The starting design is a nanobody (VHH) that lies across a loop-rich face of an NTF2 domain-containing protein from Hypocreomycetidae, touching it with all three CDRs and part of the framework.

Target sequence: MSLPDNDTQVKVSSEAADVFVSNYYQAINNRAALLPFYINSSSRYAIPADISINGAVVATPGDYSQLLEAQGTGAHYEIESFDAHVVNPSFQYGAPEHVQDNARVEKNGGKMSIAVTIMGKVQFGRGRDAPQKMFNETFVLVPNWESMGRNPPRGVKRWLIMSQNFRAL

Starting nanobody: QVQLQESGGGLVQAGGSLRLSCAASAALSSFYLMGWYRQAPGKERAAAAAAYQTGKSGAADSVKGRFTISRDNAKNTVYLQMNSLKPEDTAVYYCAAVLRTGNLYQYWGQGTQVTVSS

Predicted starting complex, target first:
């Protein structure tokens, strides 16, 4: 067993969260497609992500996009803080054989599952006096095994959402 | 350690059905996620179908509508119902489970052969 050490776990999970949070909320605010961020986009998992928005189960990322559309064009998400920690330093579900037996990928933190916890606010409408609501959002990110081949598709995400819980405060 | 044992494989003609079973040595409530993978000759092991403990489930695009996962909690058993089988479904089928506790540790069964003839 060649688990990543603490420094590697912190570094890799922090870098994963930095990239994910920046790209994900940019996609949210631009009404870009969300599917690429979720395990729904990977044949390696064969299961939809577990999405909960204010206690309501949302079946697919496309359904979540519809929910976001219903908020109107003025809704804007702003992130105030986030934190990351490793849930499983050796996550194996869905891993291809060339990754399962690869001690270097494991030691370098390529097979982790990561919890990302976010605090932010949603501004509704335009202008300085637009109403705002605080929110918390928690994700569990898992490896995108398809990003680990020799010729990964261009722009493929390194980490994918398996679980998402959004709560307005 | 959790043990998983598959059964129900065999030879079937195209268009036929099979039901695979996976008996677990622990209560199914212990698992966050259970599923089936398959490995065709010369190919990598690929996901076929899976379900969360909550019952939310999914299947690979290649088998969607034909394969259904279900469970019997009293028997600690997960099933894969395979209908409208095609020669392309020929593979060794593996049960996989992810434990709810600890580090989301994954277990595999030994596999059961499914052969679909023309």
């Amino acid at each position: 067993m060649s688990l990543p050490d603490n420094d590697t776990q912190v570094k890799v999970s922090s870098e994963a969260a930095d990239v994910f949070v920046s790209n994900y909320y940019q996609a949210i605010n631009n009404r870009a497609a969300l599917l690429p961020f979720y395990i729904n986009s990977s044949s390696r998992y064969a299961i939809p992500a577990d999405i909960s928005i204010n206690g309501a189960v949302v079946a697919t990322p496309g359904d979540y996009s519809q929910l976001l559309e219903a908020q109107g064009t003025g809704a804007h998400y702003e992130i105030e803080s986030f934190d990351a920690h490793v849930v499983n330093p050796s996550f194996q579900y869905g891993a291809p054989e060339h990754v399962q037996d690869n001690a270097r990928v494991e030691k370098n933190g390529g097979k982790m599952s990561i919890a990302v916890t976010i605090m932010g606010k949603v501004q509704f409408g335009r202008g300085r006096d637009a109403p705002q609501k605080m929110f918390n959002e928690t994700f569990v990110l898992v490896p995108n095994w398809e990003s680990m081949g020799r010729n990964p598709p261009r722009g493929v995400k390194r980490w994918l959402i398996m679980s998402q819980n959004f709560r307005a405060l | 350690q959790v043990q998983l044992q598959e059964s129900g494989g065999g030879l079937v003609q195209a268009g036929g059905s099979l039901r695979l079973s996976c008996a677990a040595s622990a209560a199914l409530s212990s698992f966050y996620l259970m599923g089936w993978y398959r490995q065709a000759p010369g190919k990598e092991r690929a996901a076929a179908a899976a379900a969360y403990q909550t019952g939310k489930s999914g299947a690979a695009d290649s088998v969607k509508g034909r394969f259904t996962i279900s469970r019997d909690n009293a028997k600690n058993t997960v099933y894969l119902q395979m209908n409208s089988l095609k020669p392309e479904d020929t593979a060794v089928y593996y049960c996989a489970a992810v434990l709810r506790t600890g580090n989301l540790y994954q277990y595999w069964g030994q596999g059961t052969q499914v052969t679909v003839s023309s």

All structures and binding effects here are computed rather than measured, and they may be mistaken. Numbering runs sequentially along each chain, with no antibody scheme.

The nanobody's Leu33, Tyr37, Val98 and Gln106 gather around target Tyr93, while its Tyr32 rests on target Met162. CDR2 follows the target loop from Ala46 to Asp50, and CDR3 meets target Val87 and Asn88. Framework residues Gln39 and Glu44 hydrogen-bond to target Glu97 and His98. Each mutant is made from and compared with the template, the best design so far.

## Mutant 1: Asn103Asp + Gln106Arg

In CDR3, Asn103 hydrogen-bonds through its backbone to target Asn88. Gln106 lies against target Gln92 and Tyr93 and bonds to the latter's backbone.

The mutant is predicted to bind much more weakly, and it has no reliable docked position. Either new charge, or arginine's extra length, could be responsible.

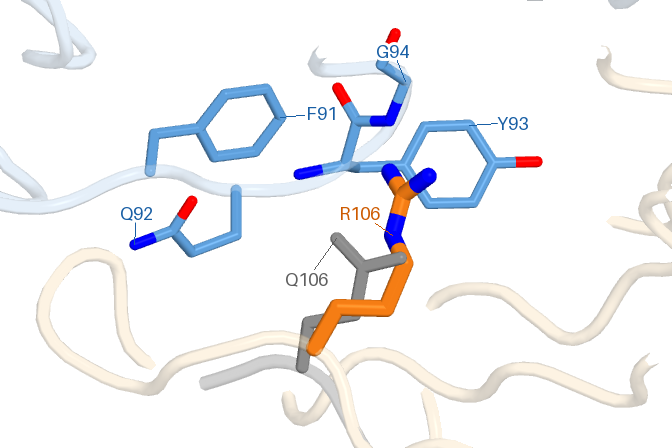
Gln106Arg overlaid on the template's pose near target Phe91, Gln92 and Tyr93, with the old side chain gray, the new one orange and target residues blue. These views use one predicted model apiece and draw its polar contacts as dashes; the description keeps to bonds found in a majority of the models.

## Mutant 2: Leu33Arg

Leu33 in CDR1 sits against the ring of target Tyr93.

Arginine brings a large predicted loss, leaving no convincing model of the complex. A long, charged side chain probably fits poorly where leucine offers a compact nonpolar surface.

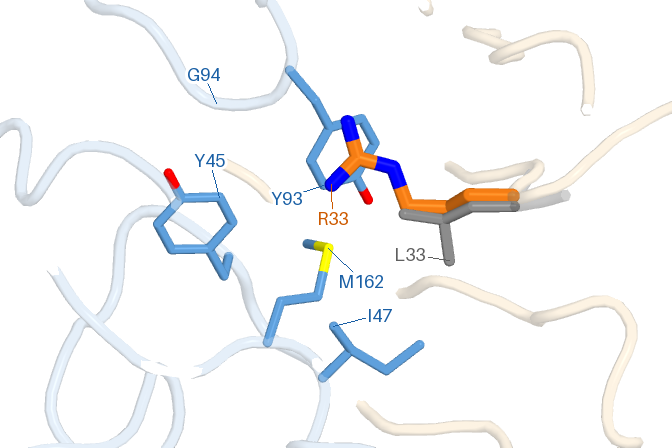
Leu33Arg overlaid on the template's pose, with target Ile47, Tyr93 and Met162.

## Mutant 3: Tyr32Trp + Gln106Glu

Tyr32 in CDR1 leans on target Met162, and Gln106 contacts target Gln92 and Tyr93.

This pair comes out far ahead in the prediction and becomes the template. Trp32 covers target Met162 and Ser163 and hydrogen-bonds to target Asp50. Glu106 packs against target Phe91 and Gln92, with hydrogen bonds to Asn88 and the Gln92 backbone. The nanobody's Trp108 also reaches target Tyr93.

The indole offers a broader face and an NH donor, while the carboxylate is a good acceptor for amide groups. Both plausibly help, but their shares cannot be separated.

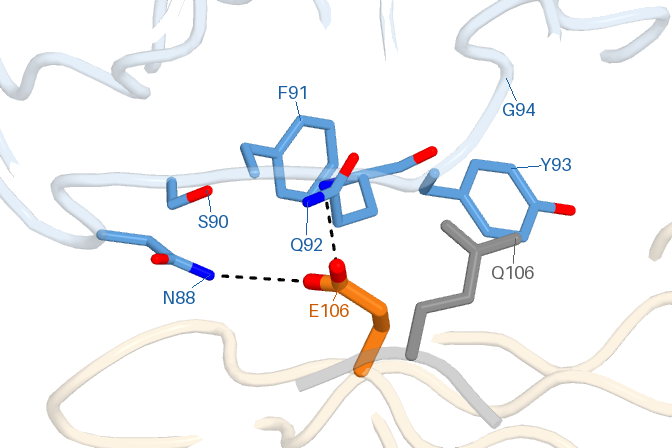
Gln106Glu beside target Asn88, Phe91, Gln92 and Tyr93.

## Mutant 4: Tyr52Phe + Gly102Phe

Tyr52 in CDR2 lies on target Ile47, Ala49 and Asp50 and hydrogen-bonds to the backbone of Pro48. Gly102 in CDR3 only grazes target Val87.

The result is expected to be a much weaker binder. Phe52 keeps the packing and adds target Met162, but lacks the hydroxyl for the backbone bond. Phe102 gains no real contact. Elsewhere, Leu33 reaches target Met162 and Trp32 loses its bond to target Asp50. The missing hydroxyl may matter, as may the loss of glycine's flexibility.

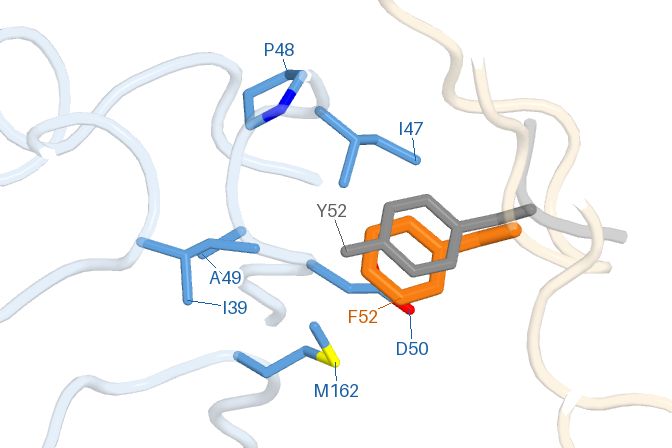
Tyr52Phe with target Ile47, Pro48, Ala49, Asp50 and Met162.

## Mutant 5: Leu33Met + Tyr105Val

Leu33 touches target Tyr93, and Tyr105 in CDR3 rests against target Asn88.

Together the mutations are expected to reduce affinity sharply, and the nanobody's placement becomes uncertain. Valine removes an aromatic surface and methionine trades a branched side chain for a flexible one, so either could be the cause.

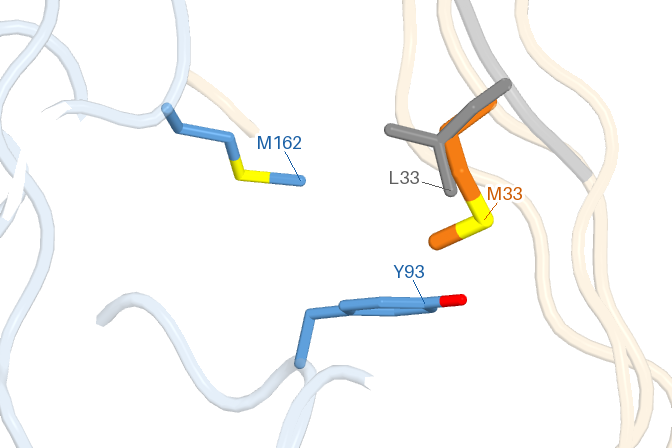
Leu33Met overlaid on the template's pose, next to target Tyr93 and Met162.

## Mutant 6: Tyr52Ser

Tyr52 spans the target loop from Ile47 to Asp50, bonding to the Pro48 backbone.

With serine, the nanobody falls far behind in the prediction and finds no dependable pose. Serine has a hydroxyl, but is presumably too short to place it as tyrosine does, and it has no ring to cover the loop.

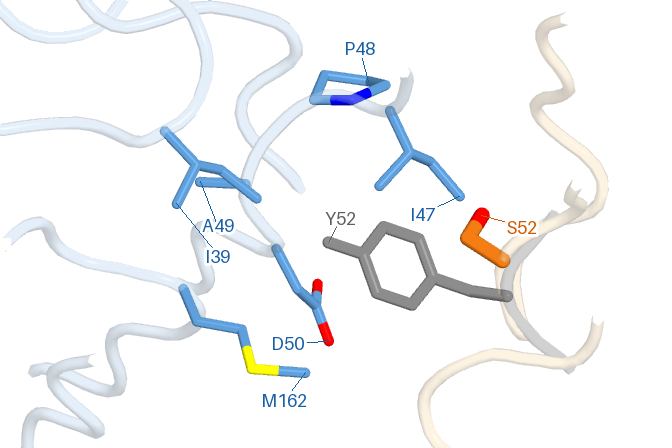
Tyr52Ser facing target Ile47, Pro48, Ala49 and Asp50.

## Mutant 7: Ala51Ser + Ser57Gly

Both CDR2 residues are peripheral. Ala51 brushes target Ile47, and Ser57 brushes target Ile47 and Pro48.

The mutant is predicted to bind more weakly. The new residues make the same faint contacts, which leaves the drop unexplained, although a looser CDR2 is one possibility.

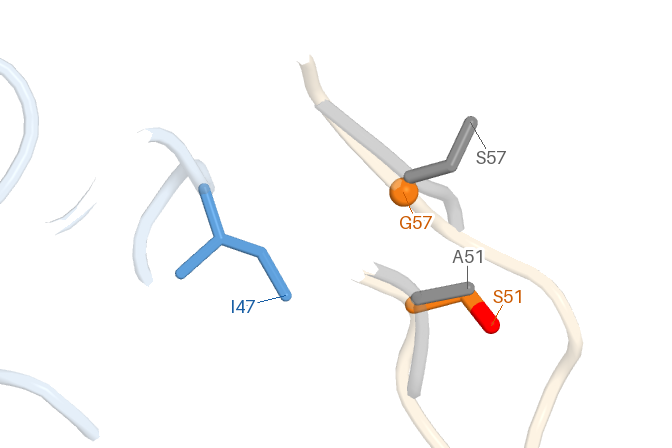
Ala51Ser and Ser57Gly near target Ile47.

## Mutant 8: Leu33Met

This time Leu33, which contacts target Tyr93, changes alone.

The predicted loss is large, again without a trustworthy pose. Methionine is therefore enough to produce a drop like that of mutant 5, and the effect of Tyr105Val remains unknown. Since neither arginine nor nonpolar methionine substitutes well, leucine's branched shape seems to matter.

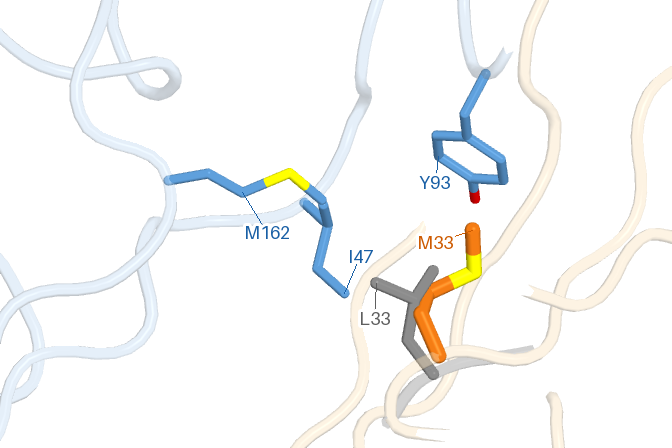
Leu33Met overlaid on the template's pose, among target Ile47, Tyr93 and Met162.

## Mutant 9: Gly35Val

Gly35 in CDR1 makes only glancing contact with target Tyr93.

Predicted binding is about the same, so the template stays. Val35 packs against target Tyr93 and the pose shifts. Leu33 reaches target Met162, and Glu44 forms a salt bridge with target Arg44 but also approaches the like-charged target Glu97. Trp32 lets go of target Asp50 and Ser163, and Tyr37 loses its bond to the target Arg44 backbone. The gains and losses appear to cancel.

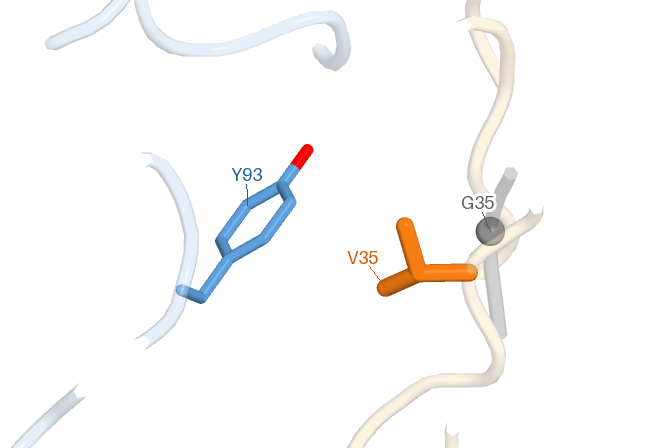
Gly35Val next to target Tyr93.

## Mutant 10: Tyr52Ile + Glu106Asn

Tyr52 covers the target loop around Pro48. Glu106 hydrogen-bonds to target Asn88 and the Gln92 backbone, and touches target Phe91.

The prediction puts this mutant far behind, with no clear binding position. Isoleucine lacks both ring and hydroxyl, while asparagine is shorter than glutamate and uncharged, so either contact patch could be disrupted.

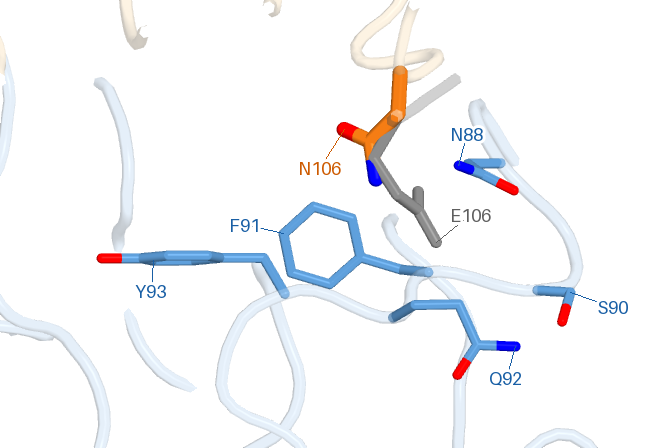
Glu106Asn with target Asn88, Phe91, Gln92 and Tyr93.

## Mutant 11: Gly35Tyr

Gly35, at the fringe of target Tyr93, now receives an aromatic side chain.

Expected affinity is essentially unchanged, and the template is kept. Tyr35 and Ala47 pack against target Tyr93, Leu33 meets target Met162, and Tyr52 bonds to the Met162 backbone. However, Tyr37 loses its contacts with target Tyr93 and Arg44, and Trp32 its bond to target Asp50. As with valine, filling this space seems to exchange one set of contacts for another.

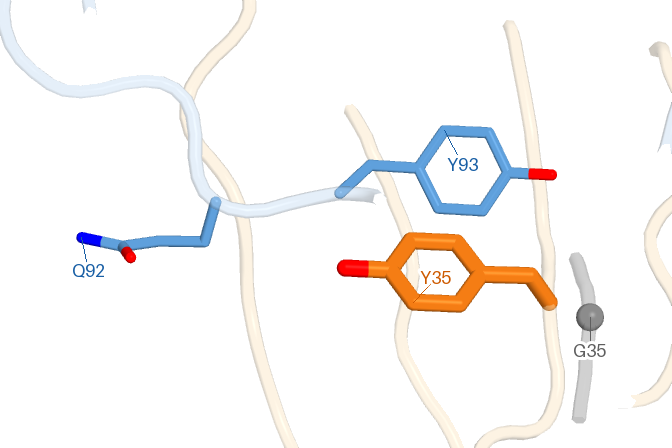
Gly35Tyr near target Gln92 and Tyr93.

## Mutant 12: Val98Tyr + Asn103Val

In CDR3, Val98 sits against target Tyr93, while Asn103 only skims target Val87 and Asn88 in this template.

A much weaker binder is expected. Tyr98 still touches target Tyr93, but Val103 has no consistent contact. Glu44 presses against the like-charged target Glu97, Trp32 loses target Asp50 and Ser163, and Tyr37 loses its bond to target Arg44. Similar changes accompanied Gly35Val at no predicted cost, so these contacts do not fully explain the result.

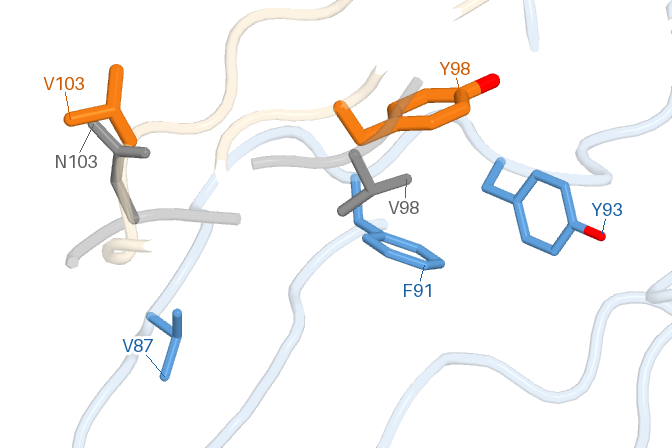
Val98Tyr and Asn103Val with target Val87, Phe91 and Tyr93.

## Mutant 13: Tyr52Ile + Val98Arg

Tyr52 lies along target Ile47 to Asp50, and Val98 helps enclose target Tyr93.

This combination is predicted to bind far more weakly, and no pose stands out. It strips the ring from position 52 and puts a charge at a nonpolar contact. Either might be enough.

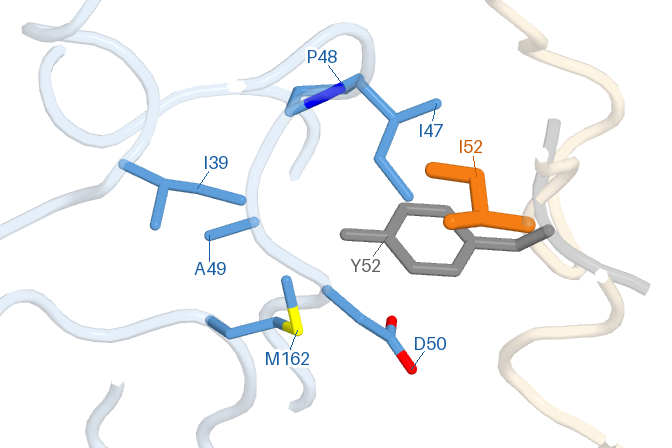
Tyr52Ile opposite target Ile47, Pro48, Ala49 and Asp50.

## Mutant 14: Tyr52Asp + Lys56Arg

Alongside Tyr52 on the same target loop, Lys56 packs against target Pro48 and Ala59 and hydrogen-bonds to the backbones of target Ala49, Val58 and Ala59.

The pair is expected to reduce affinity greatly, and the docking is unreliable. Asp52 would bring a negative charge near target Asp50 while removing the ring. Arginine may also fit the backbone carbonyls less well than lysine, though its effect is not isolated.

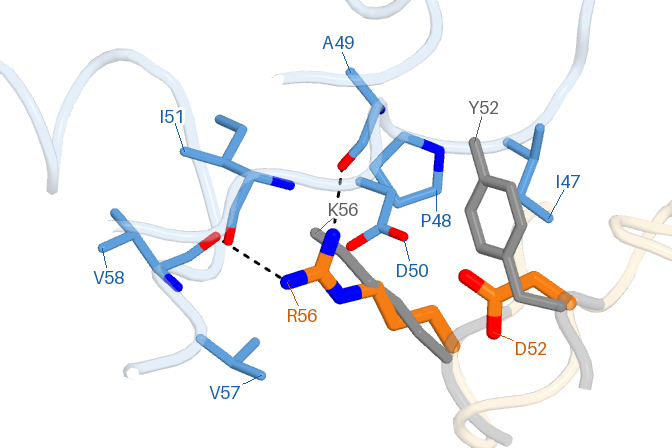
Tyr52Asp and Lys56Arg with target Pro48, Ala49, Asp50 and Val58.

## Mutant 15: Gly102Ala + Glu106Lys

Gly102 scarcely meets target Val87, whereas Glu106 engages target Asn88, Phe91 and Gln92.

The outcome is a large predicted loss with no settled pose. Lysine replaces a hydrogen-bond acceptor with a positively charged donor, which probably suits this site poorly. Alanine could also restrict the CDR3 backbone, so the cause stays ambiguous.

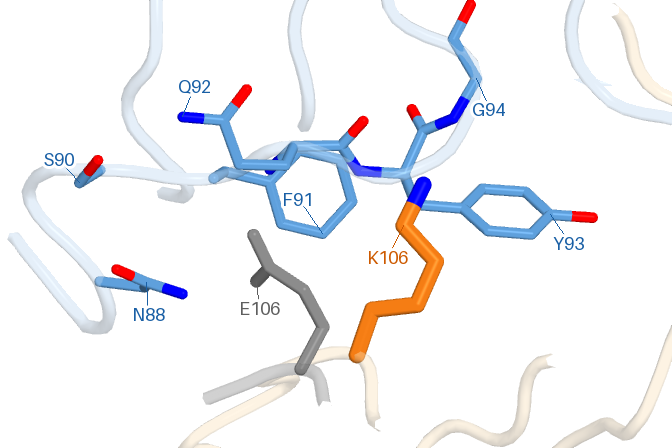
Glu106Lys beside target Asn88, Phe91, Gln92 and Tyr93.

## Mutant 16: Leu104Ile

Leu104 in CDR3 rests on target Val87, and its backbone hydrogen-bonds to target Asn88.

Isoleucine is predicted to bind more tightly, and this mutant becomes the template. Ile104 retains those contacts, extends its packing to target Asn88, Phe91 and Val140, and adds a backbone-to-backbone hydrogen bond with target Val87. Arg100 now bonds to target Ser163 and Glu106 to the target Tyr93 backbone. Glu44 touches target Glu97, while Val98 leaves target Tyr93.

Beta-branched residues favor an extended backbone, which may help CDR3 pair with the target strand while the side chain fills a hydrophobic patch.

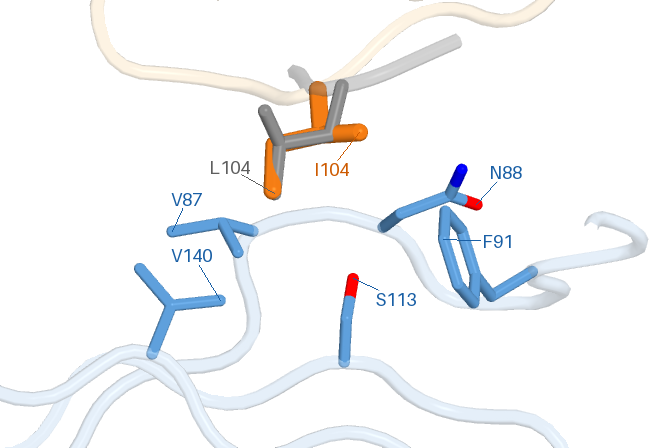
Leu104Ile among target Val87, Asn88, Phe91 and Val140.

## Mutant 17: Tyr52Phe + Ser57Thr

Tyr52 still packs along the target loop and bonds to the Pro48 backbone, with Ser57 at the edge of target Ile47 and Pro48.

The mutant comes out behind in the prediction. Phe52 touches target Ile47, Asp50 and Met162, but gives up Ala49 and the backbone bond. Thr57 stays peripheral, making the lost tyrosine hydroxyl the likelier cause.

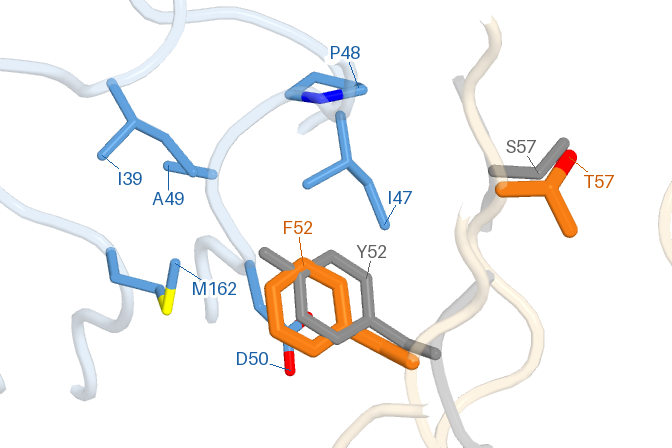
Tyr52Phe and Ser57Thr with target Ile47, Pro48, Asp50 and Met162.

## Mutant 18: Tyr52Phe

Here the only change removes the hydroxyl with which Tyr52 bonds to the target Pro48 backbone.

This too is expected to be a weaker binder. Phe52 packs as in mutant 17. Trp32 gains target Val140, Lys56 packs against target Ala49, and Thr54 takes over from Trp32 in bonding to target Asp50. Arg100 loses target Ser163, and Ile104 its backbone bond with target Val87. The ring seems sufficient to hold a pose, with the hydroxyl helping to set its alignment.

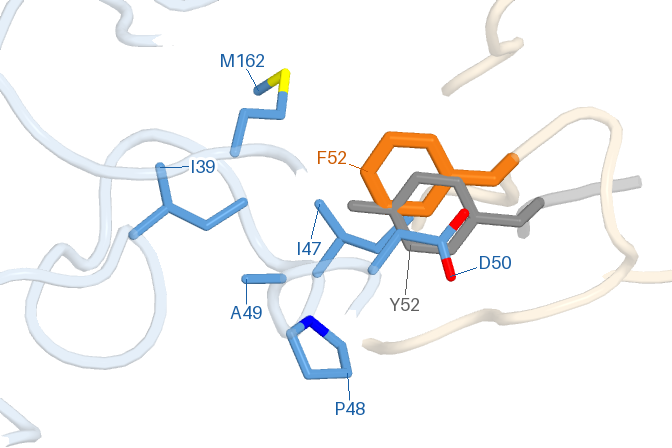
Tyr52Phe near target Ile47, Pro48, Ala49, Asp50 and Met162.

## What the predictions favor

The best design is mutant 16, carrying Tyr32Trp + Leu104Ile + Gln106Glu. Its interface is modelled with confidence, and it is predicted to bind much more tightly than the starting nanobody.

Final sequence: QVQLQESGGGLVQAGGSLRLSCAASAALSSFWLMGWYRQAPGKERAAAAAAYQTGKSGAADSVKGRFTISRDNAKNTVYLQMNSLKPEDTAVYYCAAVLRTGNIYEYWGQGTQVTVSS

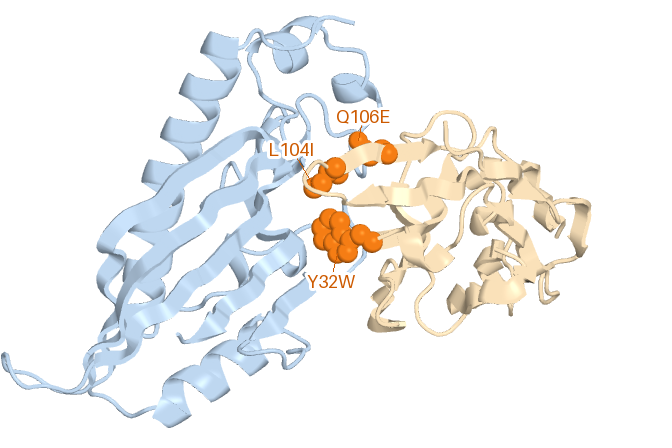
The final complex, with the target pale blue, the nanobody pale orange and the side chains that differ from the start as orange spheres.

On the target loop from Ile47 to Asp50, the predictions favor tyrosine at nanobody position 52, supplying both a ring and a hydroxyl. Against target Tyr93 they favor leucine at 33, and beside target Val87, Phe91 and Val140, beta-branched isoleucine at 104. Tryptophan at 32 over target Met162 and glutamate at 106 near target Asn88 and Gln92 are favored as a pair. The nanobody's Lys56 and framework residues Tyr37, Gln39 and Glu44 add polar contacts, though none was changed alone.

The clearest things to avoid are arginine or methionine at 33 and serine or phenylalanine at 52. Positive charge at 106 and replacements of Val98 or Gly102 also accompany large predicted losses, but only in double mutants. Extra bulk at 35 is tolerated without a predicted gain. Overall, this target appears to favor closely fitted nonpolar side chains combined with hydrogen bonds to its exposed backbone.